The target is a PDZ domain-containing protein from Guillardia theta, possibly a single domain of it: MNASLASTKQPAGQGKRGGVGIVCCHEDLSGALRVIACVKGSPAERSKKIFPGMALVKIDEEPVEGKSMERIGILMGGTIGSSVRLTLLQPDKHPVSVTLQRAPC

The starting binder is a nanobody (VHH): QVQLQESGGGLVQAGGSLRLSCAASGTISSNDVMGWYRQAPGKQREWVAGITSSGSTFYADFVKGRFTISRDNAKNTVFLQMNSLKPEDTAVYYCNRIPAFWGYRPSPWGKGTQVTVSS

This is the structural model for those sequences.
Amino acid sequence: MNASLASTKQPAGQGKRGGVGIVCCHEDLSGALRVIACVKGSPAERSKKIFPGMALVKIDEEPVEGKSMERIGILMGGTIGSSVRLTLLQPDKHPVSVTLQRAPC
Amino acid sequence: QVQLQESGGGLVQAGGSLRLSCAASGTISSNDVMGWYRQAPGKQREWVAGITSSGSTFYADFVKGRFTISRDNAKNTVFLQMNSLKPEDTAVYYCNRIPAFWGYRPSPWGKGTQVTVSS
Repeated sequence: MNASLASTKQPAGQGKRGGVGIVCCHEDLSGALRVIACVKGSPAERSKKIFPGMALVKIDEEPVEGKSMERIGILMGGTIGSSVRLTLLQPDKHPVSVTLQRAPC
Repeated sequence: QVQLQESGGGLVQAGGSLRLSCAASGTISSNDVMGWYRQAPGKQREWVAGITSSGSTFYADFVKGRFTISRDNAKNTVFLQMNSLKPEDTAVYYCNRIPAFWGYRPSPWGKGTQVTVSS
């Protein structure tokens, strides 16, 4: 989903899909997913808990290691108003758990 | 459809400066974060810097204030000013969109621009 005319594609499921506005960089070989920014006005920005330099390590119960950016976008997206729980590491490796509600793009 | 082309690389002595350009042919979405990456031989491609449509900037820790990302919306161009270059900055530099998980749209990588820093 995360990806233009409506925040893309046409899965059968729900009619309206949203996200949380987290911008990440995925290295080709390591699988590490680093937070670059939060989109202005997004659930991620409004949380005040997600900052550049953090590493995203889990989406709900799914580790992000080894997953493609497409798969990560699928996990991150979902029905507007539904929740997603993110597990991140601060630069000092301390874990932080953040639950966000998905919003329209 | 957006196409991105990197330029401005070259050979420079340690301590020198280069300015890289990333020209877009098409519209960069207001939600796209634009970024620079680099890849040295035998190493993973790594993120260097990013800039939002509103002009907020972000840098990898190794930059340590030496590089500045900027954009010129009238010219549809993103820049990387690289100062105080070190031999370890030698790499091919790429620009690309950094995905936001609102509407991810993958962009293929270009050929990049070679930066070589001699000691």

The site takes in the target's strands I22–H26 and R34–A37, the glycine-rich loop G18–G21, helical residues including M69, I72 and G73, and the tail A103–C105. Residues are numbered sequentially along each chain, not by an antibody scheme.

All structures and outcomes here are computed, not measured. Each variant is built on the best design so far, called the reference, and compared with it. The starting nanobody, which the model cannot place with confidence, is the initial reference.

Q: With no reliable starting pose, the contacts of Y104 in the binder's CDR3 are unknown. What does Y104D do?

A: It is predicted to improve binding and becomes the reference. The nanobody now has a defined pose, yet D104 makes no steady contact with the target, so contacts do not explain the gain. An indirect effect of charge or loop shape is possible.

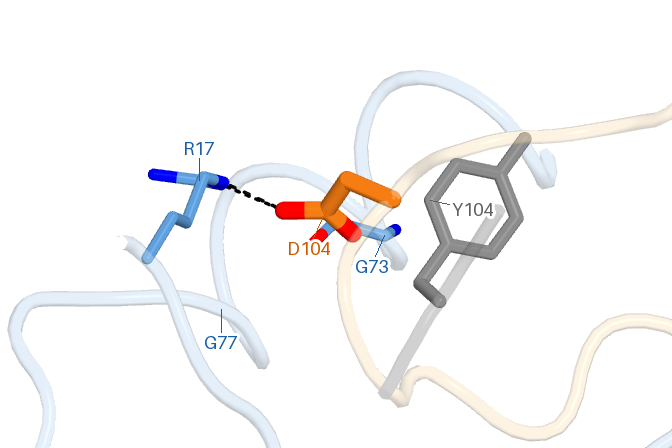
Y104D, with the old side chain in gray, the new one in orange and target residues R17, G73 and G77 in blue. Dashes in these pictures mark polar contacts in a single prediction; only those that persist from model to model count as bonds in the text.

Q: F101 in the binder's CDR3 packs against the target's M69, I72, G73 and M76. How does F101M compare?

A: It is inferior by the score, and the pose becomes uncertain. Methionine is hydrophobic too, but a flexible chain probably covers this patch less well than a flat, rigid ring.

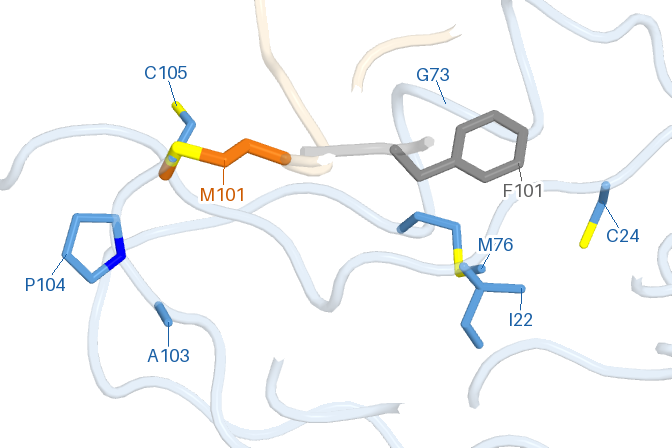
F101M with target residues I22, C24, G73 and M76.

Q: The binder's N31, in CDR1, rests against target V39. What follows from N31I?

A: The calculation disfavors it and yields no dependable placement. Although isoleucine seems a natural partner for valine, its branched shape may fit poorly, or CDR1 may need the polar amide.

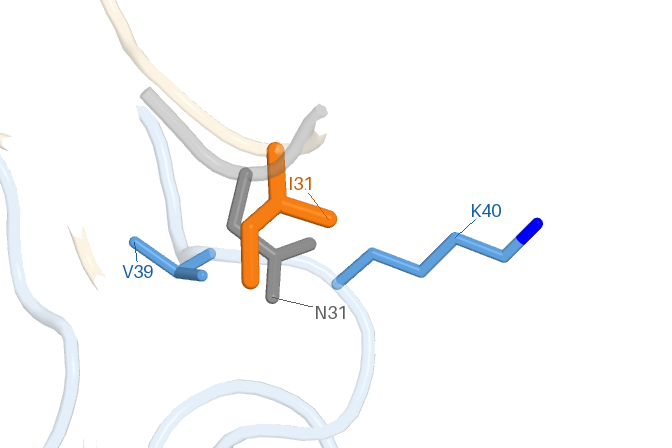
N31I with target residues V39 and K40.

Q: What happens with F101P, at the binder position that lies on the target's M69, I72, G73 and M76?

A: It is predicted to impair binding severely, and no reliable pose remains. Proline gives up the aromatic surface and also restricts the backbone and removes its NH, which probably distorts CDR3.

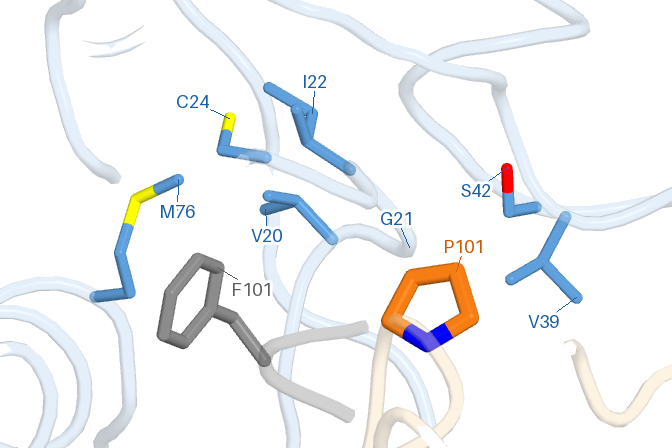
F101P with target residues G21, I22, C24 and M76.

Q: The binder's D104 has no steady partner on the target. How does D104N fare?

A: This variant is disfavored, with an uncertain pose. Asparagine is nearly the size of aspartate but neutral, which suggests that the negative charge matters, though no contact shows how.

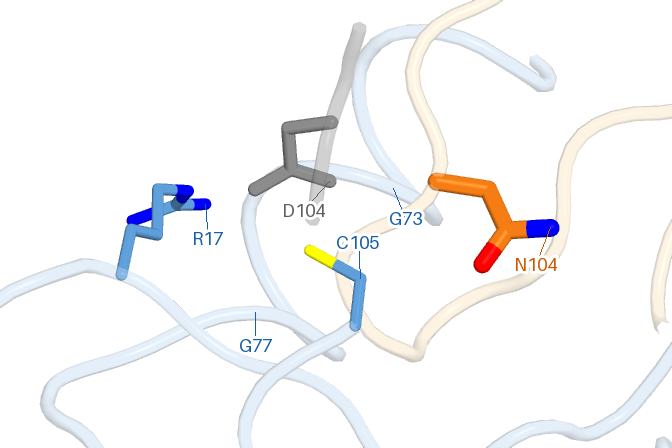
D104N with target residues R17, G73, G77 and C105.

Q: P99 in the binder's CDR3 only grazes target V23. What is the effect of P99S?

A: Binding is predicted to weaken, and the model no longer settles on a pose. So light a contact explains little. Proline more likely helps hold the loop in shape.

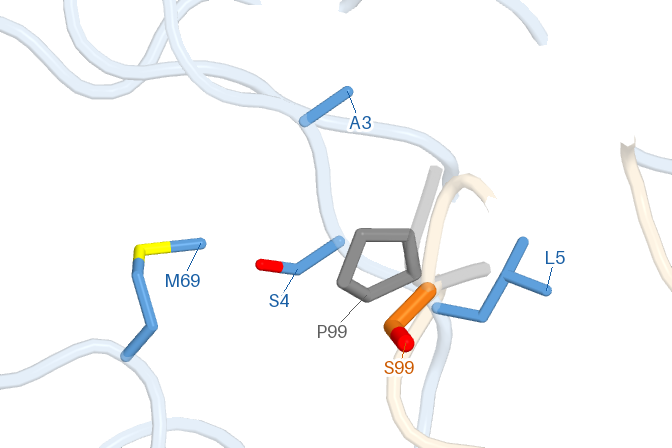
P99S with target residues A3, S4, L5 and M69.

Q: The binder's A100, also in CDR3, lightly touches the target's G21, I22, V23 and V39. What does A100K do?

A: It is predicted to be damaging and leaves the placement in doubt. A long, charged side chain probably finds neither room nor a partner against this nonpolar stretch.

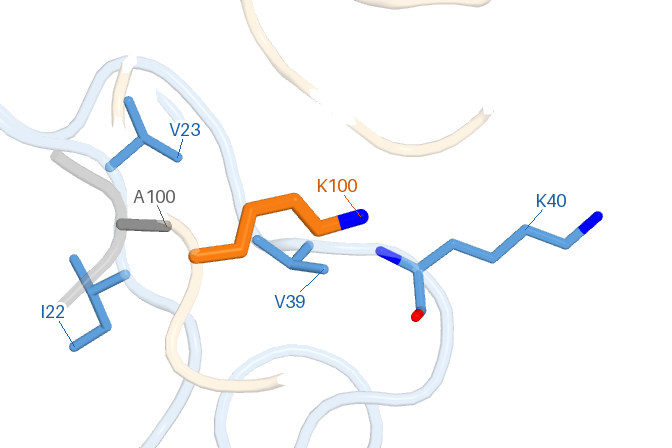
A100K with target residues I22, V23, V39 and K40.

Q: W102 in the binder's CDR3 lies against the target's V20, G21, S42, P43, P104 and C105. How does W102I compare?

A: The score places it below the reference, and its pose is unresolved. Isoleucine is probably too small to span the target's glycine-rich loop and tail as the broad indole ring does.

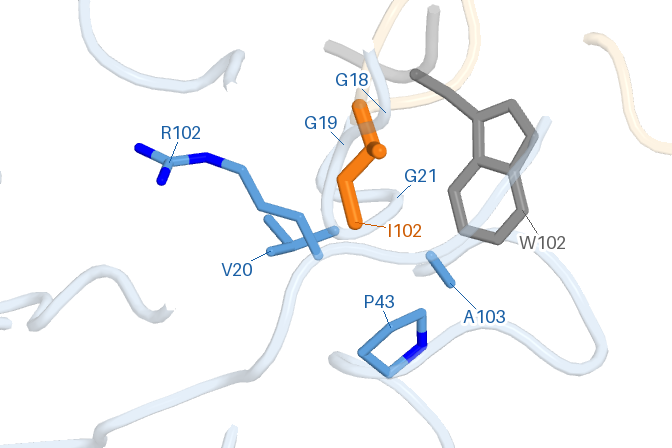
W102I with target residues G19, V20, G21, P43 and A103.

Q: The binder's V33, in CDR1, packs against target V23. What comes of V33L?

A: The calculation favors the reference and cannot place the variant reliably. Leucine adds a carbon and moves the branch outward, which may crowd a close fit between two valines.

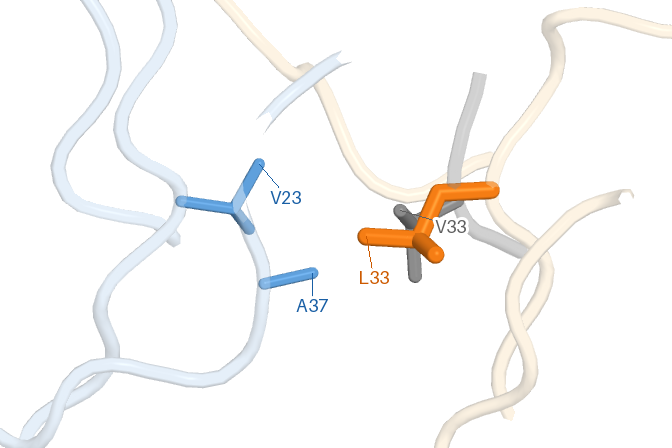
V33L with target residues V23 and A37.

Q: What does F101V do in place of the binder's ring on target M69, I72, G73 and M76?

A: It is predicted to impair binding, and no clear pose emerges. Valine is nonpolar but probably too short to reach across the patch. As with methionine, hydrophobicity alone appears insufficient.

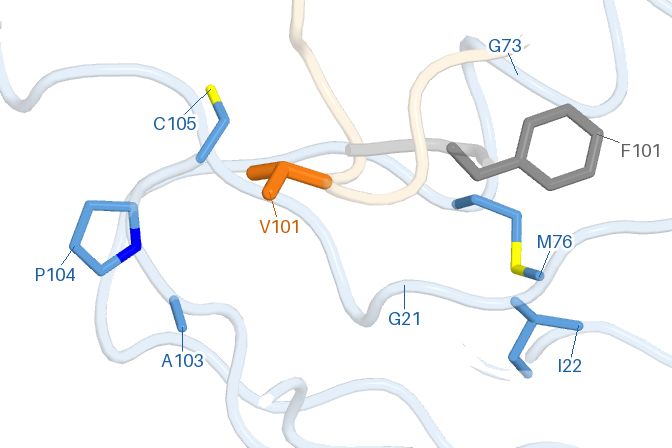
F101V with target residues G21, I22, G73 and M76.

Q: How does P99L fare, at the binder position that just brushes target V23?

A: It is inferior by the score, with no trustworthy pose. A small polar residue and a larger nonpolar one have now both lost to proline, consistent with a role for its backbone constraint.

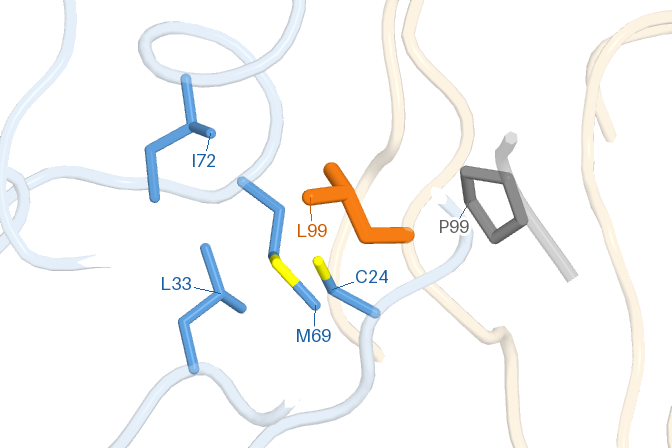
P99L with target residues C24, L33, M69 and I72.

Q: F58 in the binder's CDR2 packs against the target's I36, A37 and P52. What is the result of F58G?

A: The mutation is disfavored, and the nanobody's position becomes uncertain. Glycine leaves no side chain to cover this nonpolar surface and may also loosen the binder's backbone.

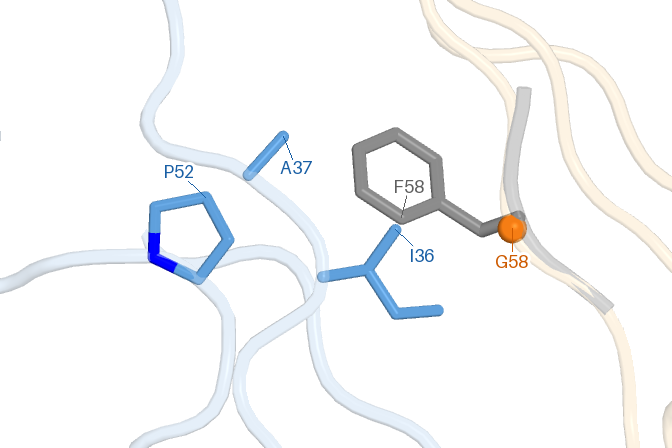
F58G with target residues I36, A37 and P52.

Q: The binder's F101 contacts target M69, I72, G73 and M76. What follows from F101D?

A: The model predicts weaker binding and offers no firm pose. Besides losing the ring, the variant would have to strip water from a carboxylate beside nonpolar residues, which is probably costly.

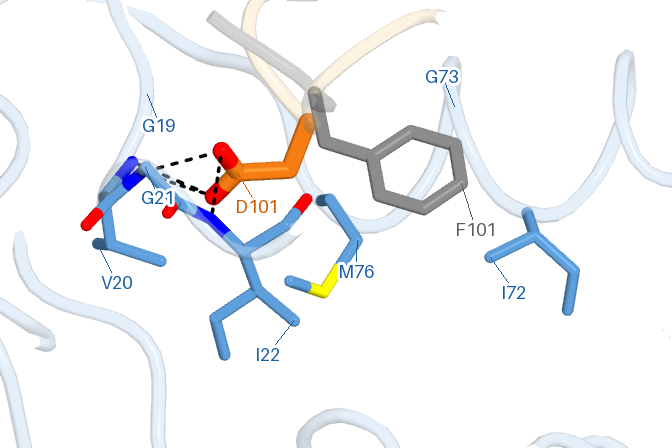
F101D with target residues I22, I72, G73 and M76.

Q: What is the effect of W102P, where the binder meets the target's V20, G21, S42, P43, P104 and C105?

A: It is predicted to be damaging, and the pose is no longer well defined. Like isoleucine, proline offers much less surface than tryptophan, and it may bend the loop as well.

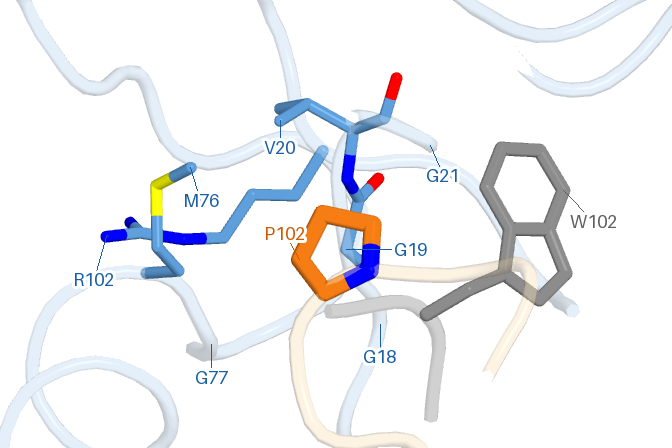
W102P with target residues G18, G19, V20 and G21.

Q: T52 in the binder's CDR2 makes glancing contact with target A37. How does T52L compare?

A: The calculation disfavors it and finds no convincing placement. That faint contact does not account for the result. Leucine may be too bulky, or threonine's hydroxyl may support CDR2.

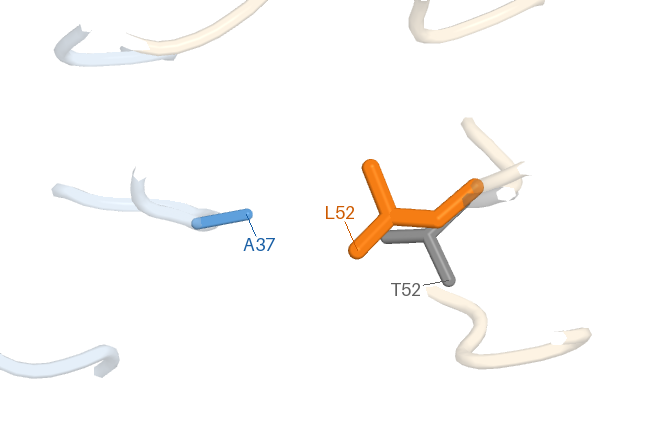
T52L with target residue A37.

Q: What comes of F101T, at the binder's contact with target M69, I72, G73 and M76?

A: The reference is superior by the score, and the variant's pose is uncertain. Threonine is short and partly polar, so it fits the inference that this patch prefers a large, flat hydrophobe.

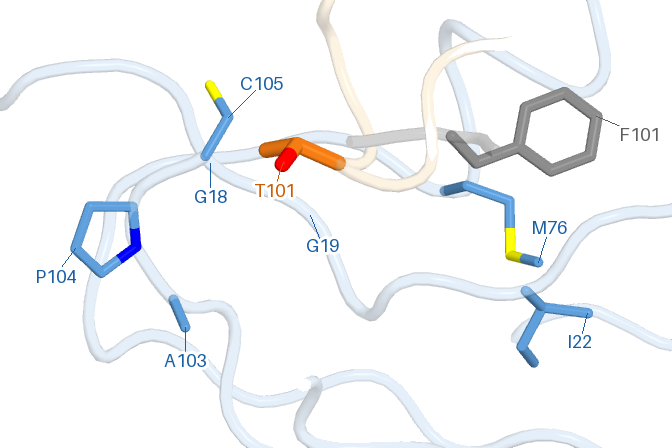
F101T with target residues I22, M76, A103 and C105.

Q: The binder's A100 sits lightly against target G21, I22, V23 and V39. What does A100G do?

A: It is predicted to impair binding, with no secure pose. Glycine removes the methyl group and adds flexibility. Taken with the lysine result, this suggests a tight spot that suits a small side chain.

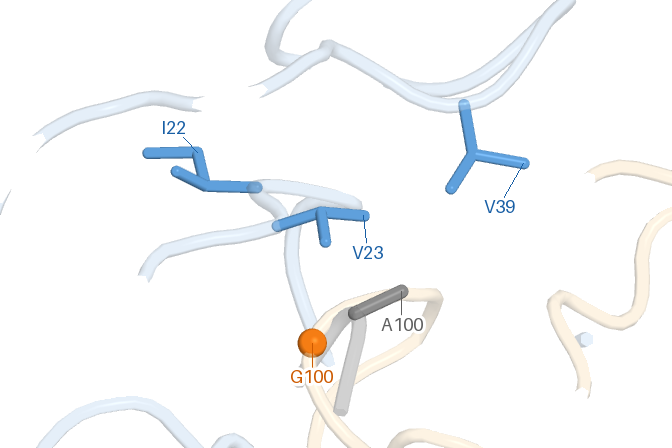
A100G with target residues I22, V23 and V39.

Q: The binder's F58 lies on target I36, A37 and P52. How does F58I fare?

A: It is strongly favored by the calculation and becomes the reference. The pose shifts, and I58 packs against the target's R34 and I36. In CDR3, the binder's W102 loses contact with target V20 but gains hydrogen bonds to the backbone of target G19 and A103. A compact hydrophobe probably keeps packing that glycine could not supply while letting the nanobody seat better than the ring allowed.

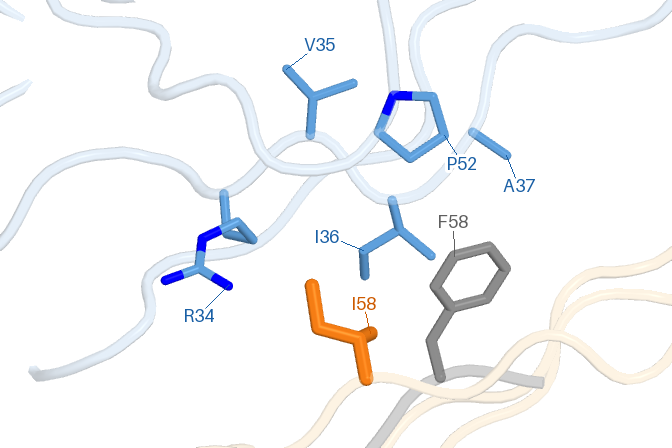
F58I with target residues R34, I36, A37 and P52.

Q: Y59 in the binder's CDR2 has no steady contact with the target. What is the result of Y59N?

A: It is predicted to be advantageous and is kept as the reference. N59 has no lasting target contact either, but the binder's framework residue Y37 now packs against target C25. The effect is presumably indirect, perhaps a small adjustment in how the framework sits.

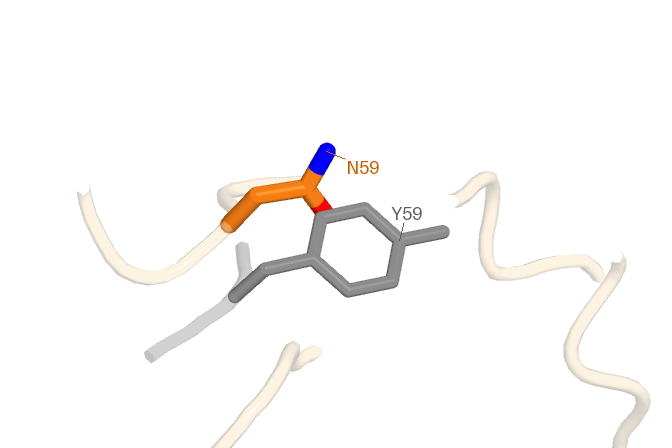
Y59N, with no target residue close enough to be drawn.

The best design overall carries F58I/Y59N/Y104D. It is far superior to the start by the score, and its predicted interface is moderately confident: QVQLQESGGGLVQAGGSLRLSCAASGTISSNDVMGWYRQAPGKQREWVAGITSSGSTINADFVKGRFTISRDNAKNTVFLQMNSLKPEDTAVYYCNRIPAFWGDRPSPWGKGTQVTVSS

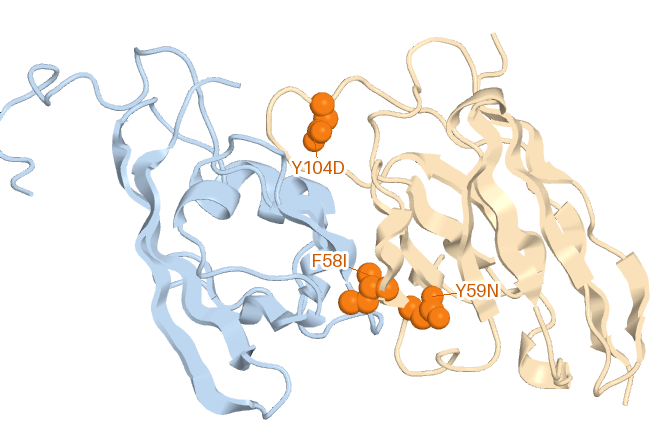
The final complex, with the target in pale blue, the binder in pale orange and the side chains that differ from the start as orange spheres.

The predictions favor a binder that presents two aromatic residues from CDR3. Binder F101 covers the target's M69 and G73, and smaller, flexible or polar replacements are all disfavored. Binder W102 lies among the target's G19, G21, V39, S42, P43 and A103–C105, pairing a broad ring with hydrogen bonds to the target backbone.

Along the target's strands, the modelled interface relies on close nonpolar packing. Binder V33 meets target V23, binder I98 meets V23, C25 and I36, and binder position 58 does best with a compact isoleucine against R34 and I36. The framework contributes too: Y37 touches target C25, and W47 touches C25, E27, R34 and I36. Binder D61 forms a salt bridge with target R34 and a backbone hydrogen bond to E27, although it also sits near E27's like charge. Y37, W47, D61 and I98 are never mutated, so their importance is inferred from the structure alone.

Away from steady contact, the calculation prefers aspartate at binder position 104 and asparagine at 59. It argues against shrinking F101 or W102, putting proline at either, adding charge at 100 or 101, and using glycine at 58 or 100. Judged before the pose shift, it also favors keeping P99 and avoiding bulkier hydrophobes at binder positions 31, 33 and 52.